# Mutating a nanobody against a reverse transcriptase RNase H-like domain

The starting design is a nanobody that sits on a mostly helical surface of a reverse transcriptase RNase H-like domain-containing protein.

Target sequence: MSSPVLIAPDFEKQFKLAVDASDNGIGAVLLQADEHGVDHPVCYYSKKFDKHQKNYSTIEKETLALILGLQHFDVYLGTTSFPITVYTDHNPLTFLSKMKNKNQRLMRWSLFLQSYNVDIKHIKGEDNVVPDSLSRI

Starting nanobody: QLQLQESGPGLVKPSETLSLTCTVSGGSISSDYFGWGWIRQPPGKGLEWIGHILYDVGPNYEPSLENRVTISVDTSKNQFSLKLSSVTAADTAVYYCARFIRGRKVDHRGQGTLVTVSS

Computed backbone of the complex, before any changes:
Amino acid sequence: MSSPVLIAPDFEKQFKLAVDASDNGIGAVLLQADEHGVDHPVCYYSKKFDKHQKNYSTIEKETLALILGLQHFDVYLGTTSFPITVYTDHNPLTFLSKMKNKNQRLMRWSLFLQSYNVDIKHIKGEDNVVPDSLSRI
Amino acid sequence: QLQLQESGPGLVKPSETLSLTCTVSGGSISSDYFGWGWIRQPPGKGLEWIGHILYDVGPNYEPSLENRVTISVDTSKNQFSLKLSSVTAADTAVYYCARFIRGRKVDHRGQGTLVTVSS
Repeated sequence: MSSPVLIAPDFEKQFKLAVDASDNGIGAVLLQADEHGVDHPVCYYSKKFDKHQKNYSTIEKETLALILGLQHFDVYLGTTSFPITVYTDHNPLTFLSKMKNKNQRLMRWSLFLQSYNVDIKHIKGEDNVVPDSLSRI
Repeated sequence: QLQLQESGPGLVKPSETLSLTCTVSGGSISSDYFGWGWIRQPPGKGLEWIGHILYDVGPNYEPSLENRVTISVDTSKNQFSLKLSSVTAADTAVYYCARFIRGRKVDHRGQGTLVTVSS
């Protein structure tokens, strides 16, 4: 089974980020659209949770996937003037606003996320195949 | 007010492990949302990011150093540390501990400590 061909990053164009979490880890894909508007992967990332993170709640794991993706790809994302489009099957910012009074970890993470200019777009889990696969090893 | 203070040996032998500690006062590693980590400046060169740790998220390291570097936190002492294994003369530098606000952007750092790798 062949994978999509990676493209070289173009720092004059918007980057997009797709993320997902499983019980055991996260997956992320940095993307850019070509001149026809078709997204292509620039780089893949996956990371296993440590023993404490494996016990985090679902919203904590999904939020962690976004944080880890942003941190890992900061070399691309930290200098851009464009909003970063984030694809996820959850909107962690919506859940964070509802849960932050009850969870100091989510409160700290919501403040961290405010330092990025992200535009989160919900996609169905079935359409988020590559990050989902990376999150499972 | 936030203060960061490096401590550790200034001389390390080749192939051994460089070990530094940063003591944080006026802030809290476990309750803040910042990254805590290290940068260095080799003689005659610019600043190099080594890595940082975000509490409850974990560390993020410079890829070329990733297999030799460990950053860890001791919340009971409000300290974080750097361990860099298998050092060579190329690791001679002034090392700064720092607070990271986003990615590799630093808003506070210590005064720095020179570490020389020499026989």

In the binder's CDR2, Val57 nestles among target Leu64, Ile67, Leu68 and Trp109, Leu54 meets target Phe112, and Asp56 forms salt bridges with target Arg105 and Arg108. Tyr33 in CDR1 lies against target Arg108 and Leu111, while Arg102 in CDR3 reaches target Ser115 and Tyr116.

All structures and binding effects here are computed, not measured. Numbering is sequential along each chain, and each candidate is compared with the parent sequence, the best design up to that point.

## Ser30 to Glu

Is the Ser30 to Glu candidate predicted to lose affinity? Yes, a great deal. Binder Ser30 only grazes target Arg108, yet the candidate cannot be placed reliably on the target. So faint a contact does not explain the loss.

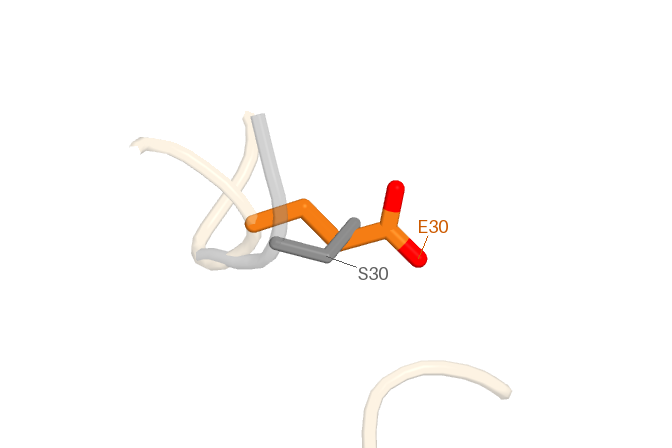
Ser30 to Glu overlaid on the parent pose, with the old side chain gray, the new one orange and no target residue (blue elsewhere) close enough to draw. Dashes in these pictures mark polar contacts in a single prediction; the text goes by what most predictions agree on, which may be fewer bonds.

## Ser31 to Glu

Put plainly, does Ser31 to Glu help or harm predicted binding? Neither, really. Both side chains just brush target Arg108, and an added contact between binder Tyr33 and target Phe112 brings no clear benefit.

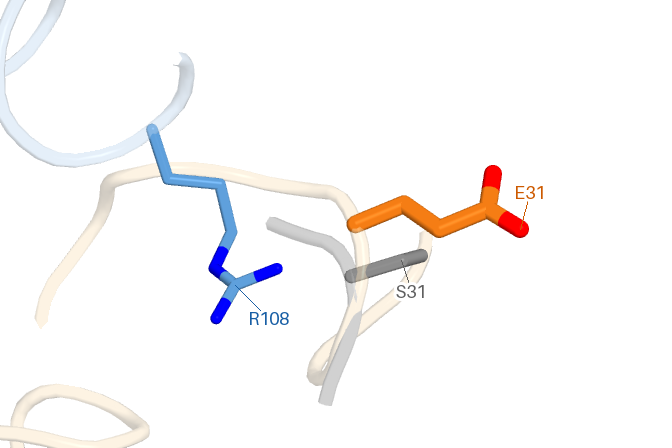
Ser31 to Glu beside target Arg108.

## Asp32 to Glu and Asp56 to Leu

Tighter or looser binding after Asp32 to Glu with Asp56 to Leu? Far looser, as modelled, with no dependable placement. Leucine cannot keep the salt bridges from binder Asp56 to target Arg105 and Arg108. That is a plausible cause, but the mutation of binder Asp32, which skims target Arg108, may contribute.

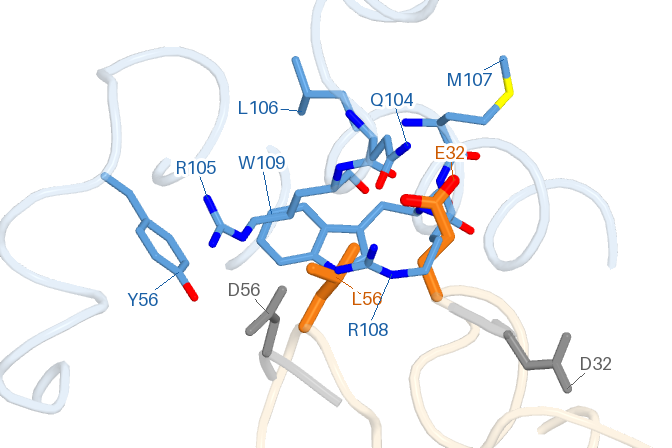
Asp32 to Glu and Asp56 to Leu overlaid on the parent pose, near target Tyr56, Arg105, Arg108 and Trp109.

## Leu54 to Glu and Asn60 to Gly

Could Leu54 to Glu with Asn60 to Gly give a tighter hold? No, a much looser one is predicted, and the binding position becomes uncertain. Glutamate puts charge where leucine met the nonpolar ring of target Phe112, and glycine removes the side chain that hydrogen-bonded to the backbone of target Gln71. Either could be responsible.

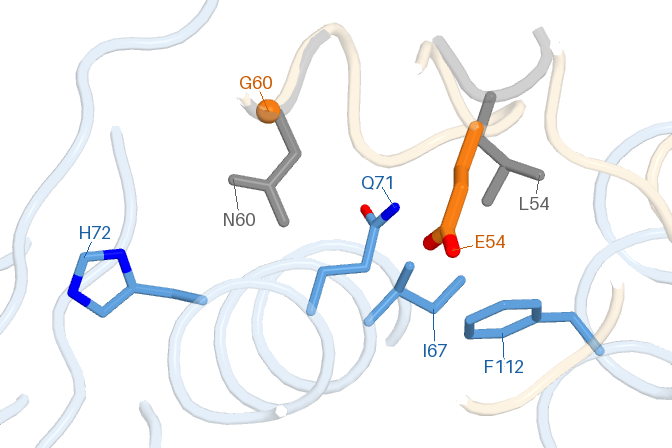
Leu54 to Glu and Asn60 to Gly overlaid on the parent pose, near target Ile67, Gln71, His72 and Phe112.

## Tyr33 to Pro

Would Tyr33 to Pro make a stronger or weaker binder? Stronger, by prediction. Proline keeps tyrosine's contacts with target Arg108 and Leu111 and adds target Phe112. Its compact ring may fit this patch better or steady CDR1. This candidate becomes the parent sequence.

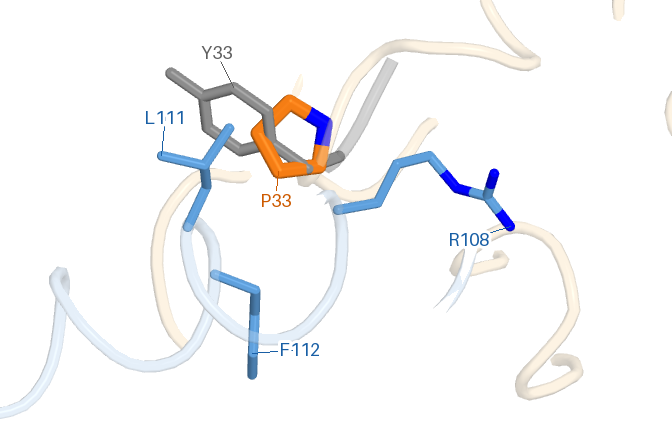
Tyr33 to Pro with target Arg108, Leu111 and Phe112.

## Asp56 to Gln

Does the Asp56 to Gln candidate lose affinity? Yes, predicted affinity falls sharply, and no convincing complex forms. Binder Asp56 pairs with target Arg105 and Arg108 while its backbone hydrogen-bonds to target Tyr56. Glutamine is polar but, like leucine, uncharged, which suggests that the negative charge matters.

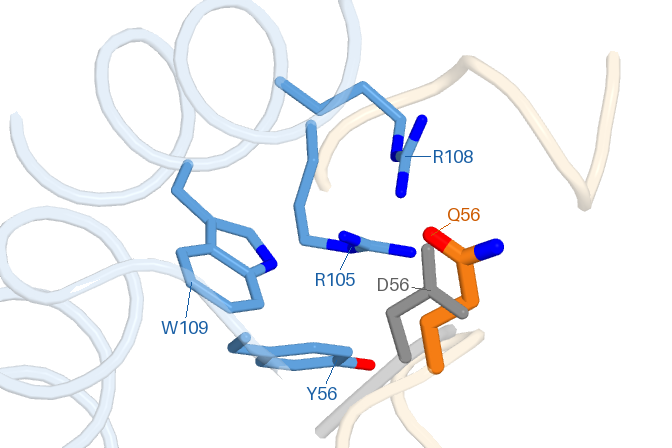
Asp56 to Gln overlaid on the parent pose, among target Tyr56, Arg105, Arg108 and Trp109.

## Ser31 to Ala

Does Ser31 to Ala help or harm? Neither, as computed. Alanine grazes target Arg108 just as serine does, so the hydroxyl appears dispensable.

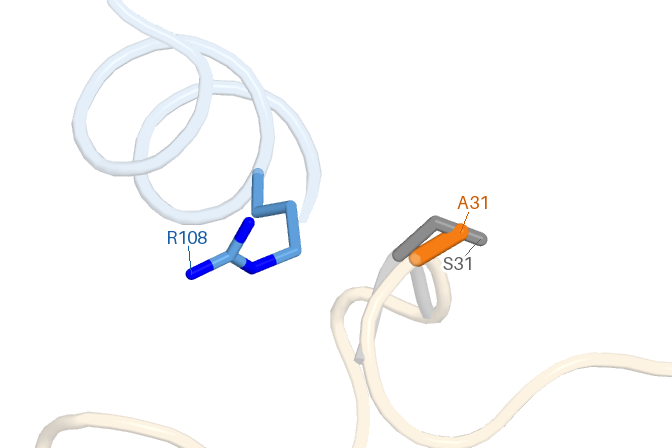
Ser31 to Ala beside target Arg108.

## Phe34 to Met and Gly35 to Leu

Tighter or looser after Phe34 to Met with Gly35 to Leu? Tighter, in the prediction. Binder Leu35 reaches target Phe112, where glycine had no side chain to offer, while neither residue at position 34 contacts the target consistently. Added nonpolar packing may help, but the two mutations' shares cannot be separated. Both join the parent sequence.

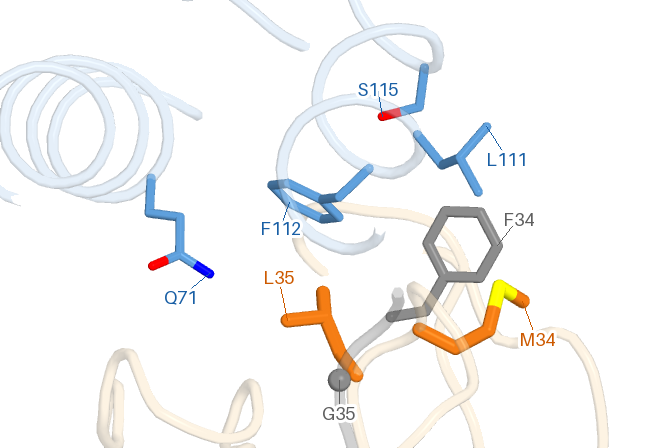
Phe34 to Met and Gly35 to Leu with target Gln71, Leu111, Phe112 and Ser115.

## Asp32 to Pro

Could Asp32 to Pro tighten the hold? No, the expected hold is far looser. Binder residue 32 loses its faint touch on target Arg108, and the backbone of binder Ser30 loses a hydrogen bond to that arginine. CDR3 trades packing against target Ser115 for contacts with target Asp74 and Gly78. Proline may distort CDR1 and shift the binder.

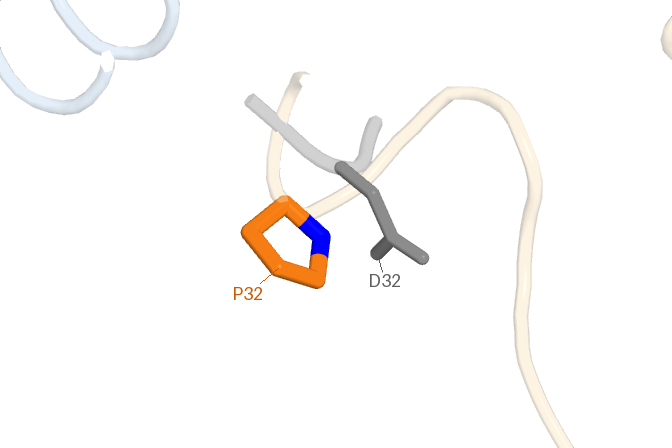
Asp32 to Pro, with no target residue near enough to draw.

## Arg102 to Ser

Would you call the Arg102 to Ser candidate stronger or weaker? Weaker, as modelled. Serine still meets target Tyr116 but gives up arginine's packing against target Ser115 and the hydrogen bond to its backbone. Losing touch with that residue probably accounts for the drop.

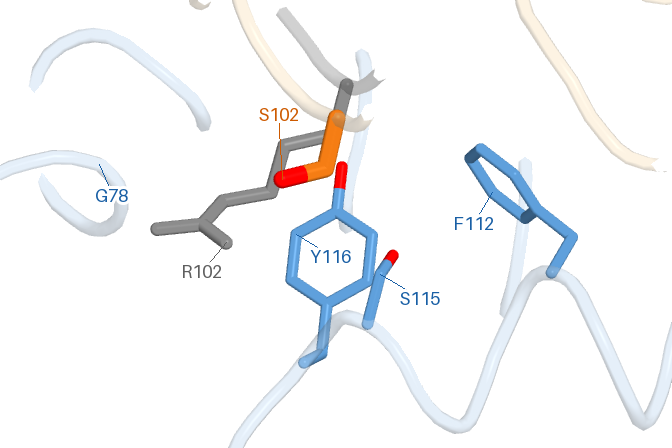
Arg102 to Ser with target Gly78, Phe112, Ser115 and Tyr116.

## Arg102 to Asn

Does the Arg102 to Asn candidate lose affinity? No, it gains predicted affinity. Asparagine keeps the contact with target Tyr116 and the bond to the backbone of target Ser115, then adds a bond to that serine's side chain and packing against target Phe112. The short amide seems to fit well, although binder Tyr55 eases off target Arg108. The parent sequence takes this mutation.

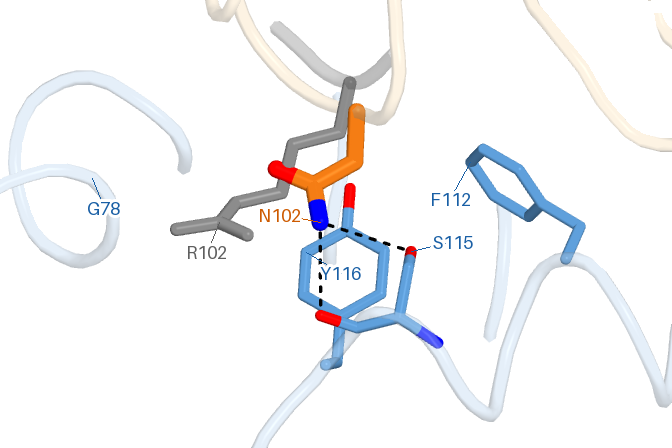
Arg102 to Asn with target Gly78, Phe112, Ser115 and Tyr116.

## Tyr55 to Trp

In plain terms, does Tyr55 to Trp help or harm? It harms computed binding. Tyrosine only skims target Arg108 and Trp109, whereas tryptophan rests against the arginine, and binder Asp56 gains a hydrogen bond to target Trp109. These added contacts leave the decline unexplained.

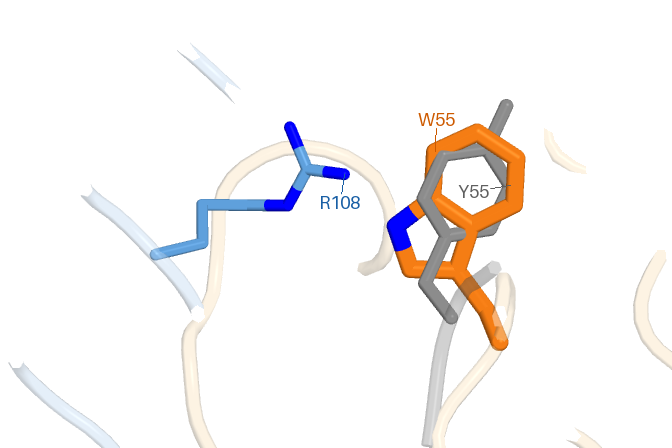
Tyr55 to Trp beside target Arg108.

## Tyr55 to Phe

Tighter or looser after Tyr55 to Phe? Neither, really, by prediction. Phenylalanine leans more fully on target Arg108 than tyrosine does, while binder Asp56 loses its packing against target Trp109. The two effects may cancel, and the parent sequence keeps tyrosine.

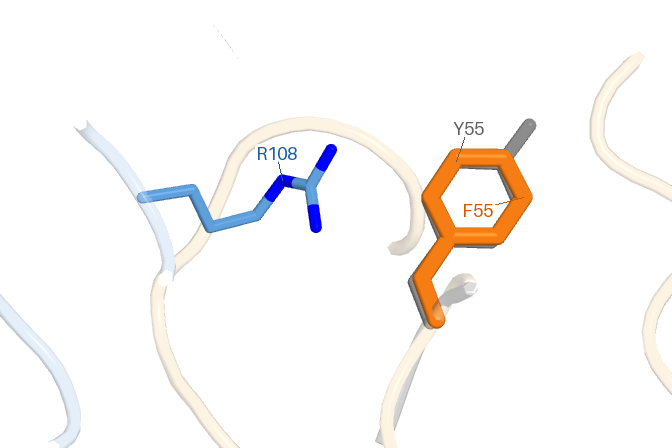
Tyr55 to Phe beside target Arg108.

## Asn102 to Pro

Could Asn102 to Pro give a tighter hold? No, the modelled hold stays similar. Proline lies against target Ser115 and Tyr116 but lacks asparagine's hydrogen bonds and its contact with target Phe112. New contacts, including a backbone hydrogen bond from binder Gly103 to target Asp74, may compensate. Asparagine stays.

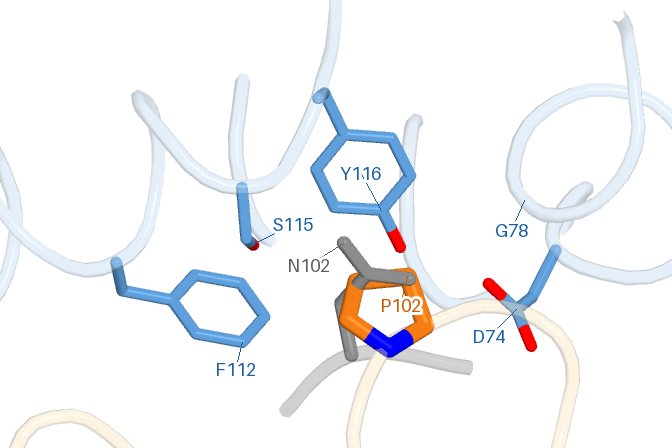
Asn102 to Pro with target Asp74, Phe112, Ser115 and Tyr116.

## Gly103 to Ala

If Gly103 to Ala were made, would the binder be stronger or weaker? Much weaker, as computed. Glycine lightly touches target Asp74 and Tyr116. Alanine presses against the aspartate, and binder Asn102 loses its contact with target Phe112 and its bond to the side chain of target Ser115. Even a methyl group may push the loop out of position.

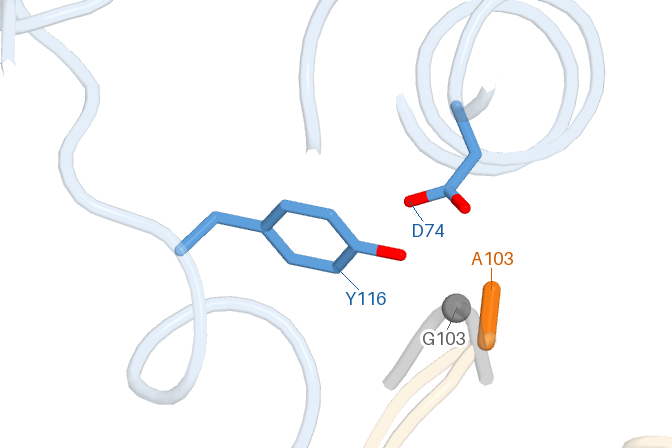
Gly103 to Ala with target Asp74 and Tyr116.

## Leu35 to Pro

Does the Leu35 to Pro candidate lose affinity? Yes, predicted affinity drops. Proline still meets target Phe112, and binder Met34 joins it, but binder Pro33 and Asn102 lose their packing against that ring. Leucine seems to support a better arrangement around it.

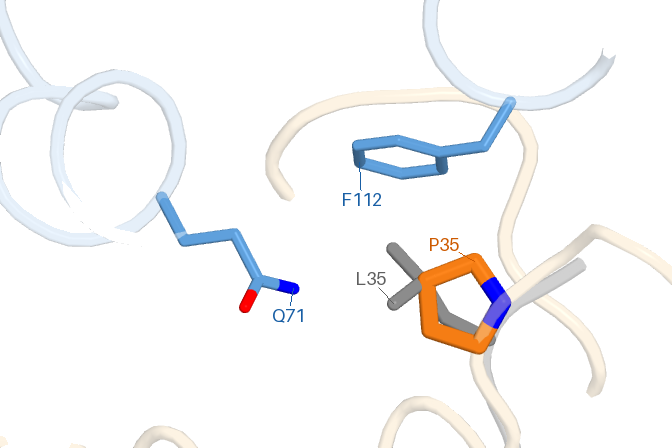
Leu35 to Pro with target Gln71 and Phe112.

## The resulting design

The best candidate combines Tyr33 to Pro, Phe34 to Met, Gly35 to Leu and Arg102 to Asn. It is predicted to bind far better than the starting design, with a confidently modelled interface.

Final nanobody: QLQLQESGPGLVKPSETLSLTCTVSGGSISSDPMLWGWIRQPPGKGLEWIGHILYDVGPNYEPSLENRVTISVDTSKNQFSLKLSSVTAADTAVYYCARFINGRKVDHRGQGTLVTVSS

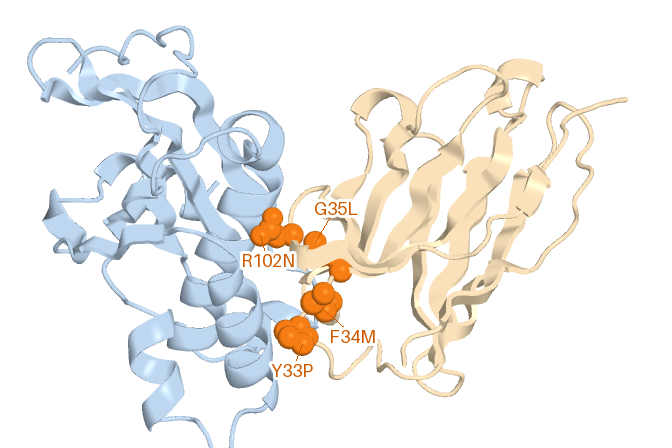
The final complex, with the target pale blue, the binder pale orange and the side chains that differ from the start as orange spheres.

## What does this target want from a binder?

The predictions favor nonpolar side chains around target Phe112, supplied by binder Pro33, Leu35 and Leu54, and a negative charge at binder position 56, facing target Arg105 and Arg108. Binder Val57 occupies the hydrophobic patch by target Trp109, though no alternative is tested. Binder position 102 does best with a compact residue touching both target Ser115 and Tyr116, either asparagine or proline, followed by glycine at 103.

Elsewhere on the binder, position 31 tolerates alanine or glutamate, and position 55 accepts phenylalanine. The predictions weigh most heavily against glutamate at 30, proline at 32, removing the charge at 56, alanine at 103, and Leu54 to Glu combined with Asn60 to Gly. They also disfavor proline at 35, tryptophan at 55 and serine at 102.